Client: My target is Immunity protein 26: MIDPADIRIGNYVWYYDYNMIEQAFQVEGIYNGYLYNTSLPQSKITLQKANPCILDLDLLRSFGFLAGDPAYQEDPDMYSLKYNRISSVHVKYSNHIFQPHTDSPIGLVPYGLPLVHVHQLQNWYHALTRDELEALY
My starting nanobody is: EVQLVESGGGLVQAGGSLGLSCSASGLIFKLYKMGWYRQAPGKQREFVARISPDGSTDYADTVKGRFTISRDNAKNTVYLQMNSLKPEDTAVYYCSSRRYLGPLYWGQGTLVTVSS

Backbone model:
Amino acid sequence: MIDPADIRIGNYVWYYDYNMIEQAFQVEGIYNGYLYNTSLPQSKITLQKANPCILDLDLLRSFGFLAGDPAYQEDPDMYSLKYNRISSVHVKYSNHIFQPHTDSPIGLVPYGLPLVHVHQLQNWYHALTRDELEALY
Amino acid sequence: EVQLVESGGGLVQAGGSLGLSCSASGLIFKLYKMGWYRQAPGKQREFVARISPDGSTDYADTVKGRFTISRDNAKNTVYLQMNSLKPEDTAVYYCSSRRYLGPLYWGQGTLVTVSS
């Protein structure tokens, strides 16, 4: 079950539709224990019916993250997303863990808690950049 | 239009093996997660297995160690090898595909019957 304090408008969660099939639900509204998206046949769900989207490499890439940037020693496990001309955010994927990294005088170093869910990735990115991640289709 | 066509279903004795395949069209296959779900009579459709574009796999606990999912990007085909079959595996098996957080696409299903 998702902690209500961790969900923002724009976040992705899973829900089971009328056929009990797992579907993505992008939150457009939050009110009185319900999540809303008017673009879906199931336009509202309770928080109890929402499941966190577990983050994986395909989902990380779906938000535009790419590994192997030459500027960061071509680390094949370091995934980066440029959000303006001079700045990027970074997540290292190793040992099944998505660990945010930040710039330092000695290179990229770990910073903050590991990300487990898509909404955590989204909220981390928003906290750092004031922008929203855009999912690729 | 995305189309998924399953094949390989049939009748098999308990303890036996059966291979399913699913041909996909109308999509750039290598970019999609491919998977299998199943629905037994009177029951809800349930997840069986999934394979990501990078080849990583995920299985339902009830099939781990017995079922193997694989893909052939050159043939736009995903496979499900089912070993050590049990009567509880009797169901209609559905191929599925999804890119990122997009909609799930489904095939029409293929029936697998496991007799005791």
What is the site like?

Consultant: On the target, it spans strands bearing Tyr12, Trp14, Ile21, Glu22 and Tyr93, helical residues including Leu57, Asp58, Arg61 and Phe63, and loop residues such as Asp56 and Tyr137. Numbering is sequential along each chain, with no antibody scheme. Every structure and outcome here is computed, not measured. The starting nanobody, our initial working design, has no reliable modelled pose.

Client: In which direction does K33E/R98M move binding?

Consultant: Downward: predicted binding deteriorates. The mutations remove positive charges from the binder's CDR1 and CDR3, but neither design settles into a dependable pose, so contacts cannot explain the drop.

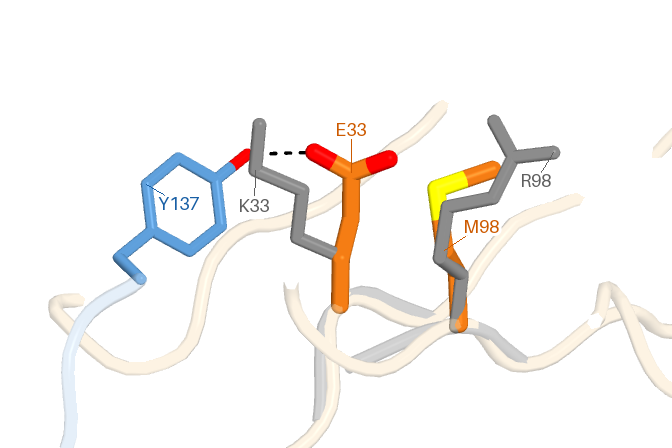
K33E/R98M near target Tyr137, with the old binder laid onto the new pose, old side chains gray, new ones orange and target residues blue. In every panel, a dashed line is a polar contact in that particular model; some don't hold up in repeat predictions, and the text doesn't count them.

Client: Would Y100G outcompete the working design?

Consultant: Yes, plausibly, and by a large predicted margin. A pose now emerges, with Gly100 in the binder's CDR3 just brushing target Trp14, Leu59 and Ser62. Glycine has no side chain and bends readily, so it probably lets the loop settle where a bulky tyrosine cannot. This becomes the working design.

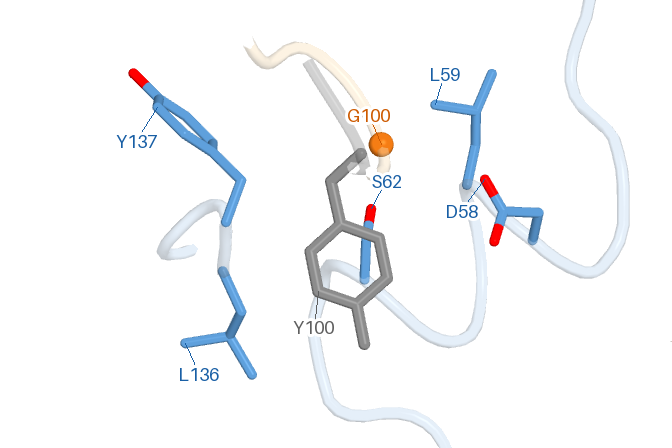
Y100G with target Asp58, Leu59, Ser62 and Tyr137.

Client: True or false: D54E/L101W would outperform the working design.

Consultant: True, according to the prediction, so both mutations are carried forward. In CDR3, binder Leu101 rests against target Tyr12, Trp14, Ala24, Leu59 and Phe63. Tryptophan keeps these, reaches Cys53, Val118 and Ala135, and hydrogen-bonds to Ser62, while its backbone pairs with that of target Tyr137. A broad ring plausibly fills this hydrophobic pocket better.

In CDR2, binder Asp54 only grazes target Leu57, whereas the longer glutamate lies against it and forms a salt bridge with target Arg61. Binder Lys33 also gains a salt bridge to target Asp58. Neither mutation can claim the gain alone.

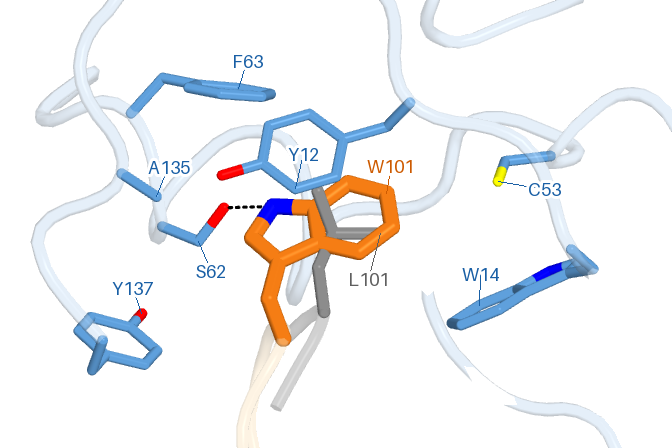
L101W with target Tyr12, Trp14, Cys53, Ser62, Phe63 and Tyr137.

Client: What is the effect of E54L?

Consultant: Negative, and strongly so in the prediction. Binder Glu54's packing on target Leu57 and salt bridge to Arg61 give way to faint contact with both. Leucine has no polar group to offer, which suggests that this spot favors an acidic side chain. Glu54 stays.

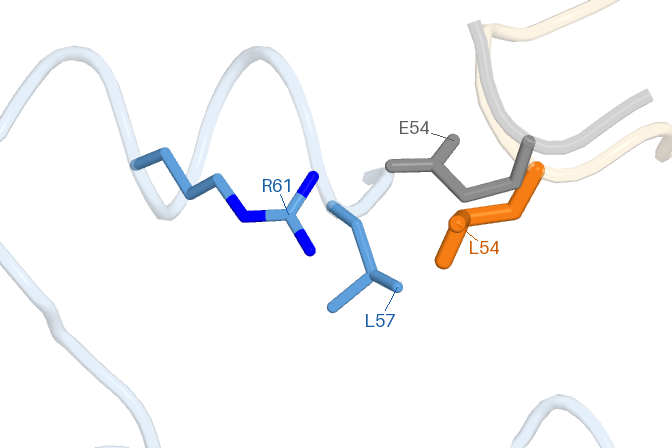
E54L with target Leu57 and Arg61.

Client: I wonder whether K30S/L31D/P53I/G102K makes this a weaker binder.

Consultant: Not weaker; it is predicted to be stronger, and becomes the working design. Binder Pro53 in CDR2 has no lasting contact, while isoleucine nestles against target Leu57, Asp58 and Arg61, plausibly covering their nonpolar parts. In CDR3, Lys102 leans on target Tyr137, which glycine only skims. In CDR1, position 30 stays clear of the target, and Asp31 lightly meets target Arg61 as well as the Asp58 that leucine grazes.

Binder Glu54 also exchanges its salt bridge for a hydrogen bond to target Tyr93. The credit belongs to the mutations as a group.

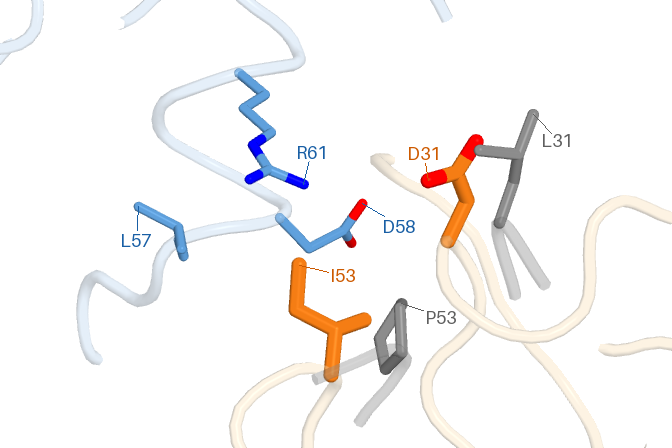
P53I and L31D with target Leu57, Asp58 and Arg61.

Client: I only have budget for variants that improve binding. Does E54D/W101F qualify?

Consultant: It doesn't; predicted binding is about flat, so the working design stands. Binder Asp54 keeps the hydrogen bond to target Tyr93 but loses Leu57. Binder Phe101 retains most of the pocket, trading target Cys53 for Ala135, and gives up the hydrogen bonds to Ser62 and Tyr137. Unless the mutations offset each other, aromatic packing seems to matter more than those bonds.

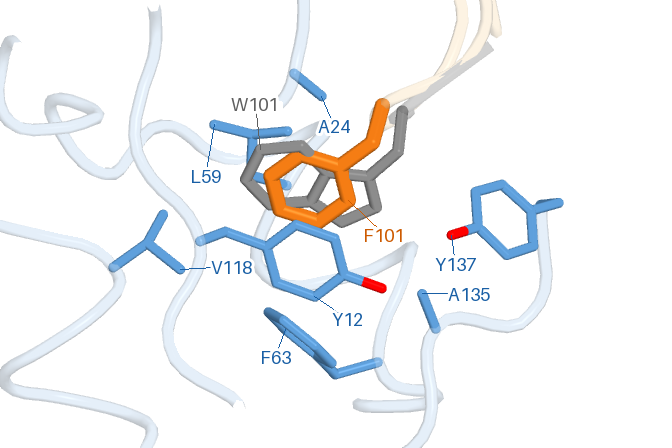
W101F with target Tyr12, Ala24, Leu59, Phe63 and Val118.

Client: Which way does binding go with K33R?

Consultant: Downward, in the model. Binder Lys33 forms salt bridges with both target Asp56 and Asp58. Arginine keeps Asp58 and gains contact with Leu59, but loses Asp56, and binder Glu54's bond to target Tyr93 disappears too. The charge is unchanged, so the bulkier tip may simply fit less well. Lysine remains.

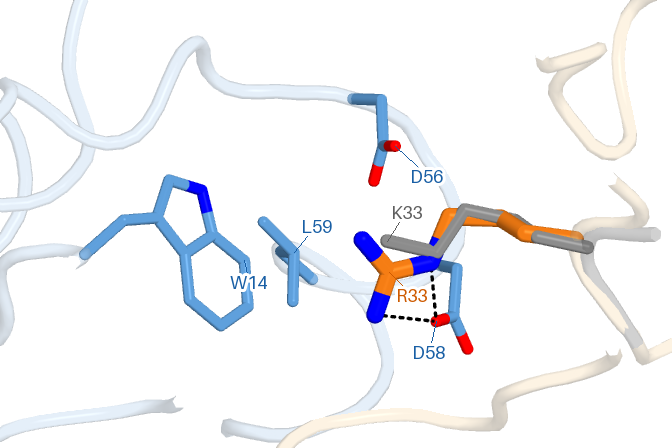
K33R with target Asp56, Asp58 and Leu59.

Client: Would I53L/R98Y/R99E/G100N beat the working design?

Consultant: No, it is predicted to lose heavily, and no credible pose remains. In the working design's CDR3, Arg98 lies on target Trp14 and bonds to Glu22 through both a salt bridge and that residue's backbone. Binder Arg99 rests on target Tyr137, and Gly100's backbone hydrogen-bonds to target Asp58. Losing positive charge beside acidic residues could hurt, as could crowding position 100 or reshaping Ile53, but these effects cannot be separated.

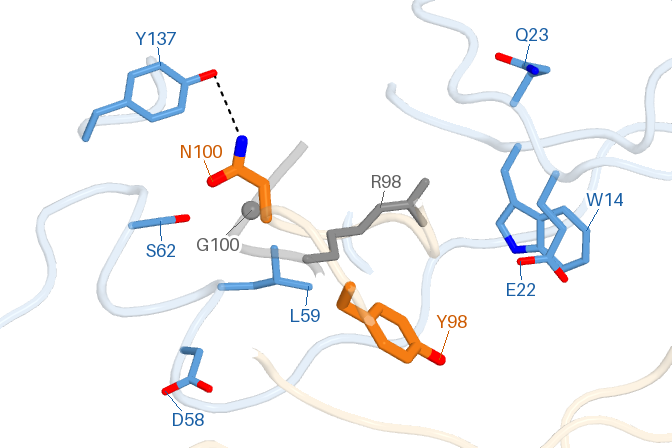
G100N and R98Y with target Trp14, Glu22, Asp58 and Tyr137.

Client: True or false: R50E/E54D/R99K/G100D would do better than the working design.

Consultant: False; it is expected to do far worse, again without a trustworthy pose. Binder Arg50 in CDR2 forms a salt bridge with target Glu22, which glutamate would likely repel. Likewise, binder Asp100 puts an acid where glycine bonds to target Asp58. Those are likelier culprits than the conservative swaps at 54 and 99, though none is isolated.

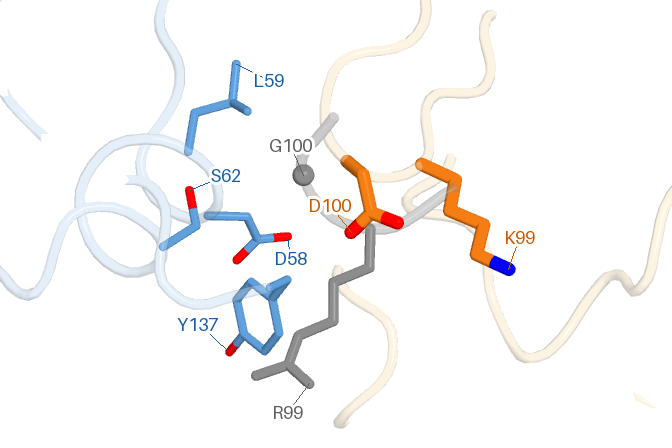
G100D and R99K with target Asp58, Leu59, Ser62 and Tyr137.

Client: What is your verdict on I53Y?

Consultant: Negative, with a large predicted loss. Like isoleucine, binder Tyr53 lies against target Leu57, Asp58 and Arg61, and it even adds a hydrogen bond to Arg61. The contacts don't explain the result. The ring may be too bulky for a spot that suits a compact branched side chain, so Ile53 stays.

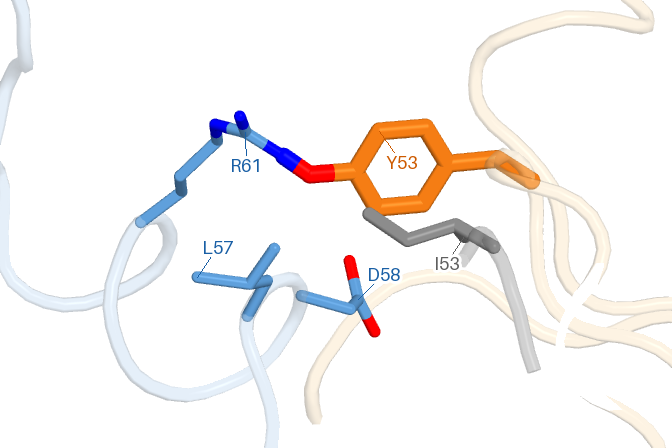
I53Y with target Leu57, Asp58 and Arg61.

Client: Could you tell me whether L104P weakens binding?

Consultant: It doesn't; modelled binding is stronger. Binder Leu104 in CDR3 hardly reaches target Ile21, whereas proline sits against it. Proline also restricts the backbone, perhaps holding the loop in a useful shape. Elsewhere, binder Lys33 gains packing on target Asp56 and framework Gln44 on target Met20, while binder Arg98 loses its salt bridge and Lys102 its contact with target Tyr137. Pro104 joins the working design.

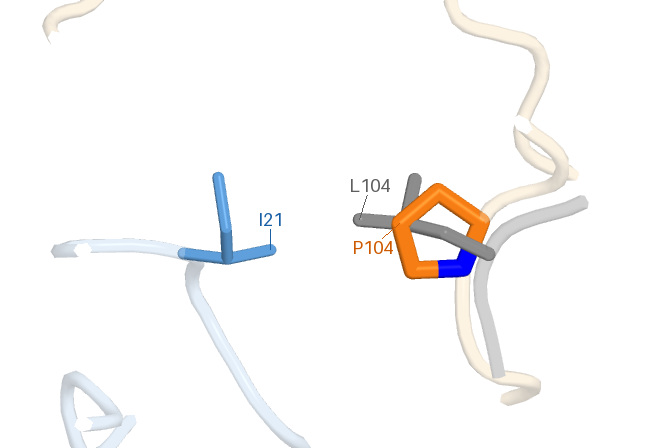
L104P with target Ile21.

Client: Does K33R/E54S/S56N/R99K earn a place in my budget?

Consultant: It doesn't; predicted binding falls sharply. Binder Ser54 loses glutamate's hold on target Tyr93 and only grazes Leu57. Nearby in CDR2, Ser56 hydrogen-bonds to target Tyr93 and His96, but asparagine keeps only Tyr93. Binder Arg33 retains both salt bridges this time and Lys99 still rests on target Tyr137, although Pro104 slips off target Ile21. The thinner CDR2 network is a plausible cause, but K33R is also unfavorable by itself.

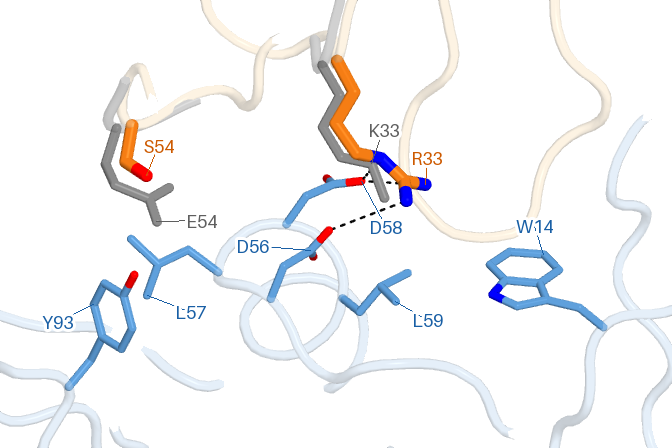
K33R and E54S with target Asp56, Leu57, Asp58 and Tyr93.

Client: What direction does binding take with K33R/I53P/E54D/W101F?

Consultant: Steeply downward, the prediction says. Binder Pro53 gives up isoleucine's packing, Asp54 scarcely reaches target Tyr93, and Phe101 stays in the pocket without its hydrogen bonds. Binder Arg33 keeps its salt bridges but no longer packs on target Asp56 and Asp58. Since E54D/W101F is about neutral in an earlier round, suspicion falls on positions 33 and 53, or on the combination.

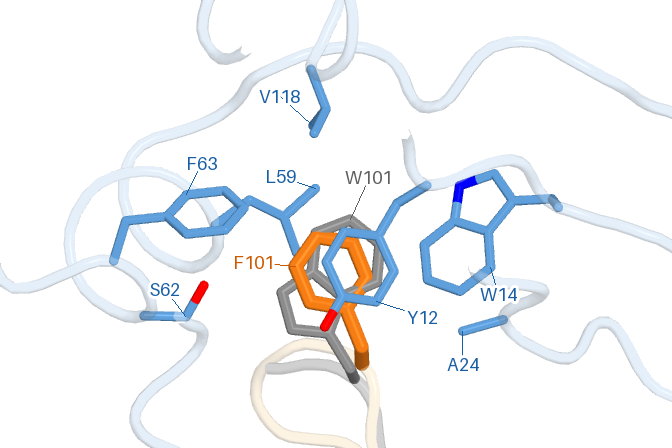
W101F with target Tyr12, Trp14, Leu59, Ser62 and Phe63.

Client: Would I53L/E54D/R98N/R99I outcompete the working design?

Consultant: No, it would plausibly lose by a wide margin, with no convincing predicted pose. The mutations remove the binder arginines that lie on target Trp14 and Tyr137, and alter both CDR2 residues touching target Leu57. Long, positive side chains suit aromatic faces, so losing them may matter, but no single mutation can be blamed.

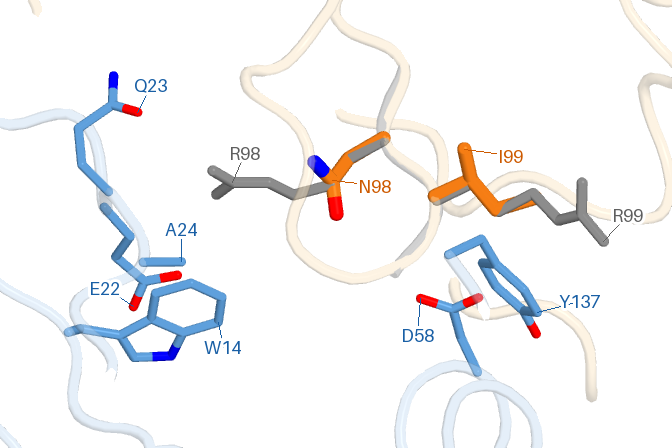
R98N and R99I near target Trp14, Glu22 and Tyr137, with the variant laid onto the earlier design's pose.

Client: True or false: S56T would outperform the working design.

Consultant: False; the two are predicted to roughly tie. Binder Thr56 keeps serine's hydrogen bond to target His96 and adds packing there, but drops the bond to Tyr93. The gain and loss may cancel, and Ser56 stays.

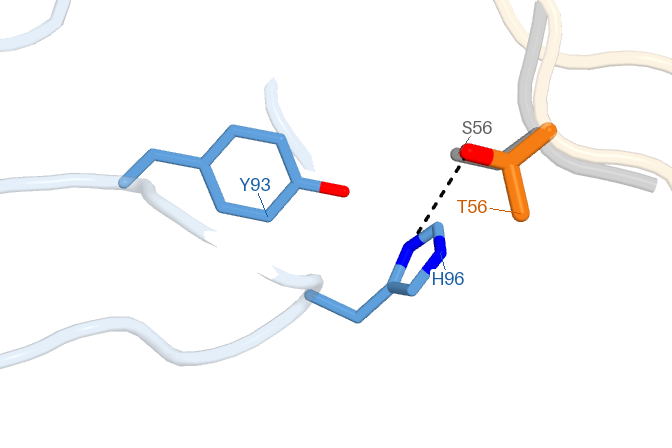
S56T with target Tyr93 and His96.

Client: Which design is best overall?

Consultant: The working design from the L104P round, which has a confident modelled interface and is predicted to bind far better than the start. It carries K30S/L31D/P53I/D54E/Y100G/L101W/G102K/L104P, giving: EVQLVESGGGLVQAGGSLGLSCSASGLIFSDYKMGWYRQAPGKQREFVARISIEGSTDYADTVKGRFTISRDNAKNTVYLQMNSLKPEDTAVYYCSSRRGWKPPYWGQGTLVTVSS

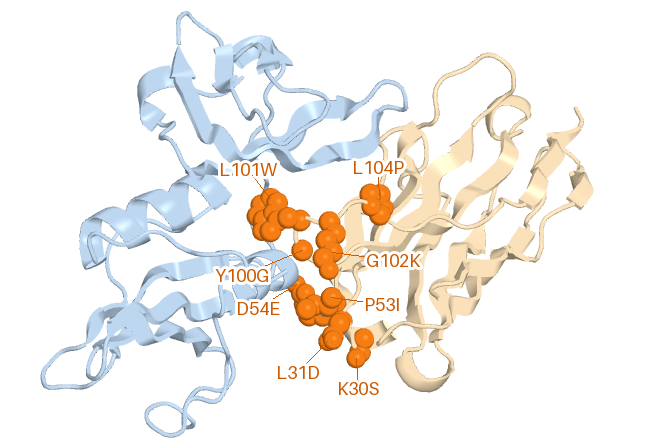
The final complex, with the target pale blue, the binder pale orange and side chains that differ from the start as orange spheres.

Client: So what does this target want from a binder?

Consultant: In CDR3, the predictions favor glycine at 100, its backbone bonded to target Asp58, beside a large aromatic at 101 filling the pocket around target Tyr12, Trp14, Leu59 and Phe63. They favor proline at 104, which joins framework Tyr37 and Trp106 against target Ile21.

They also favor matched charges: binder Lys33 against target Asp56 and Asp58, binder Arg50 against target Glu22, and binder Asp31 against target Arg61. Binder Arg98 and Arg99 lie on target Trp14 and Tyr137, though the evidence for positions 31, 50, 98 and 99 comes only from grouped mutations. In CDR2, they favor isoleucine at 53 against target Leu57, an acid at 54 reaching target Tyr93, and a small hydroxyl side chain at 56 for target His96.

They disfavor tyrosine at 53 or 100, leucine at 54, arginine at 33, and combinations that strip the positive charge facing the target's acidic residues.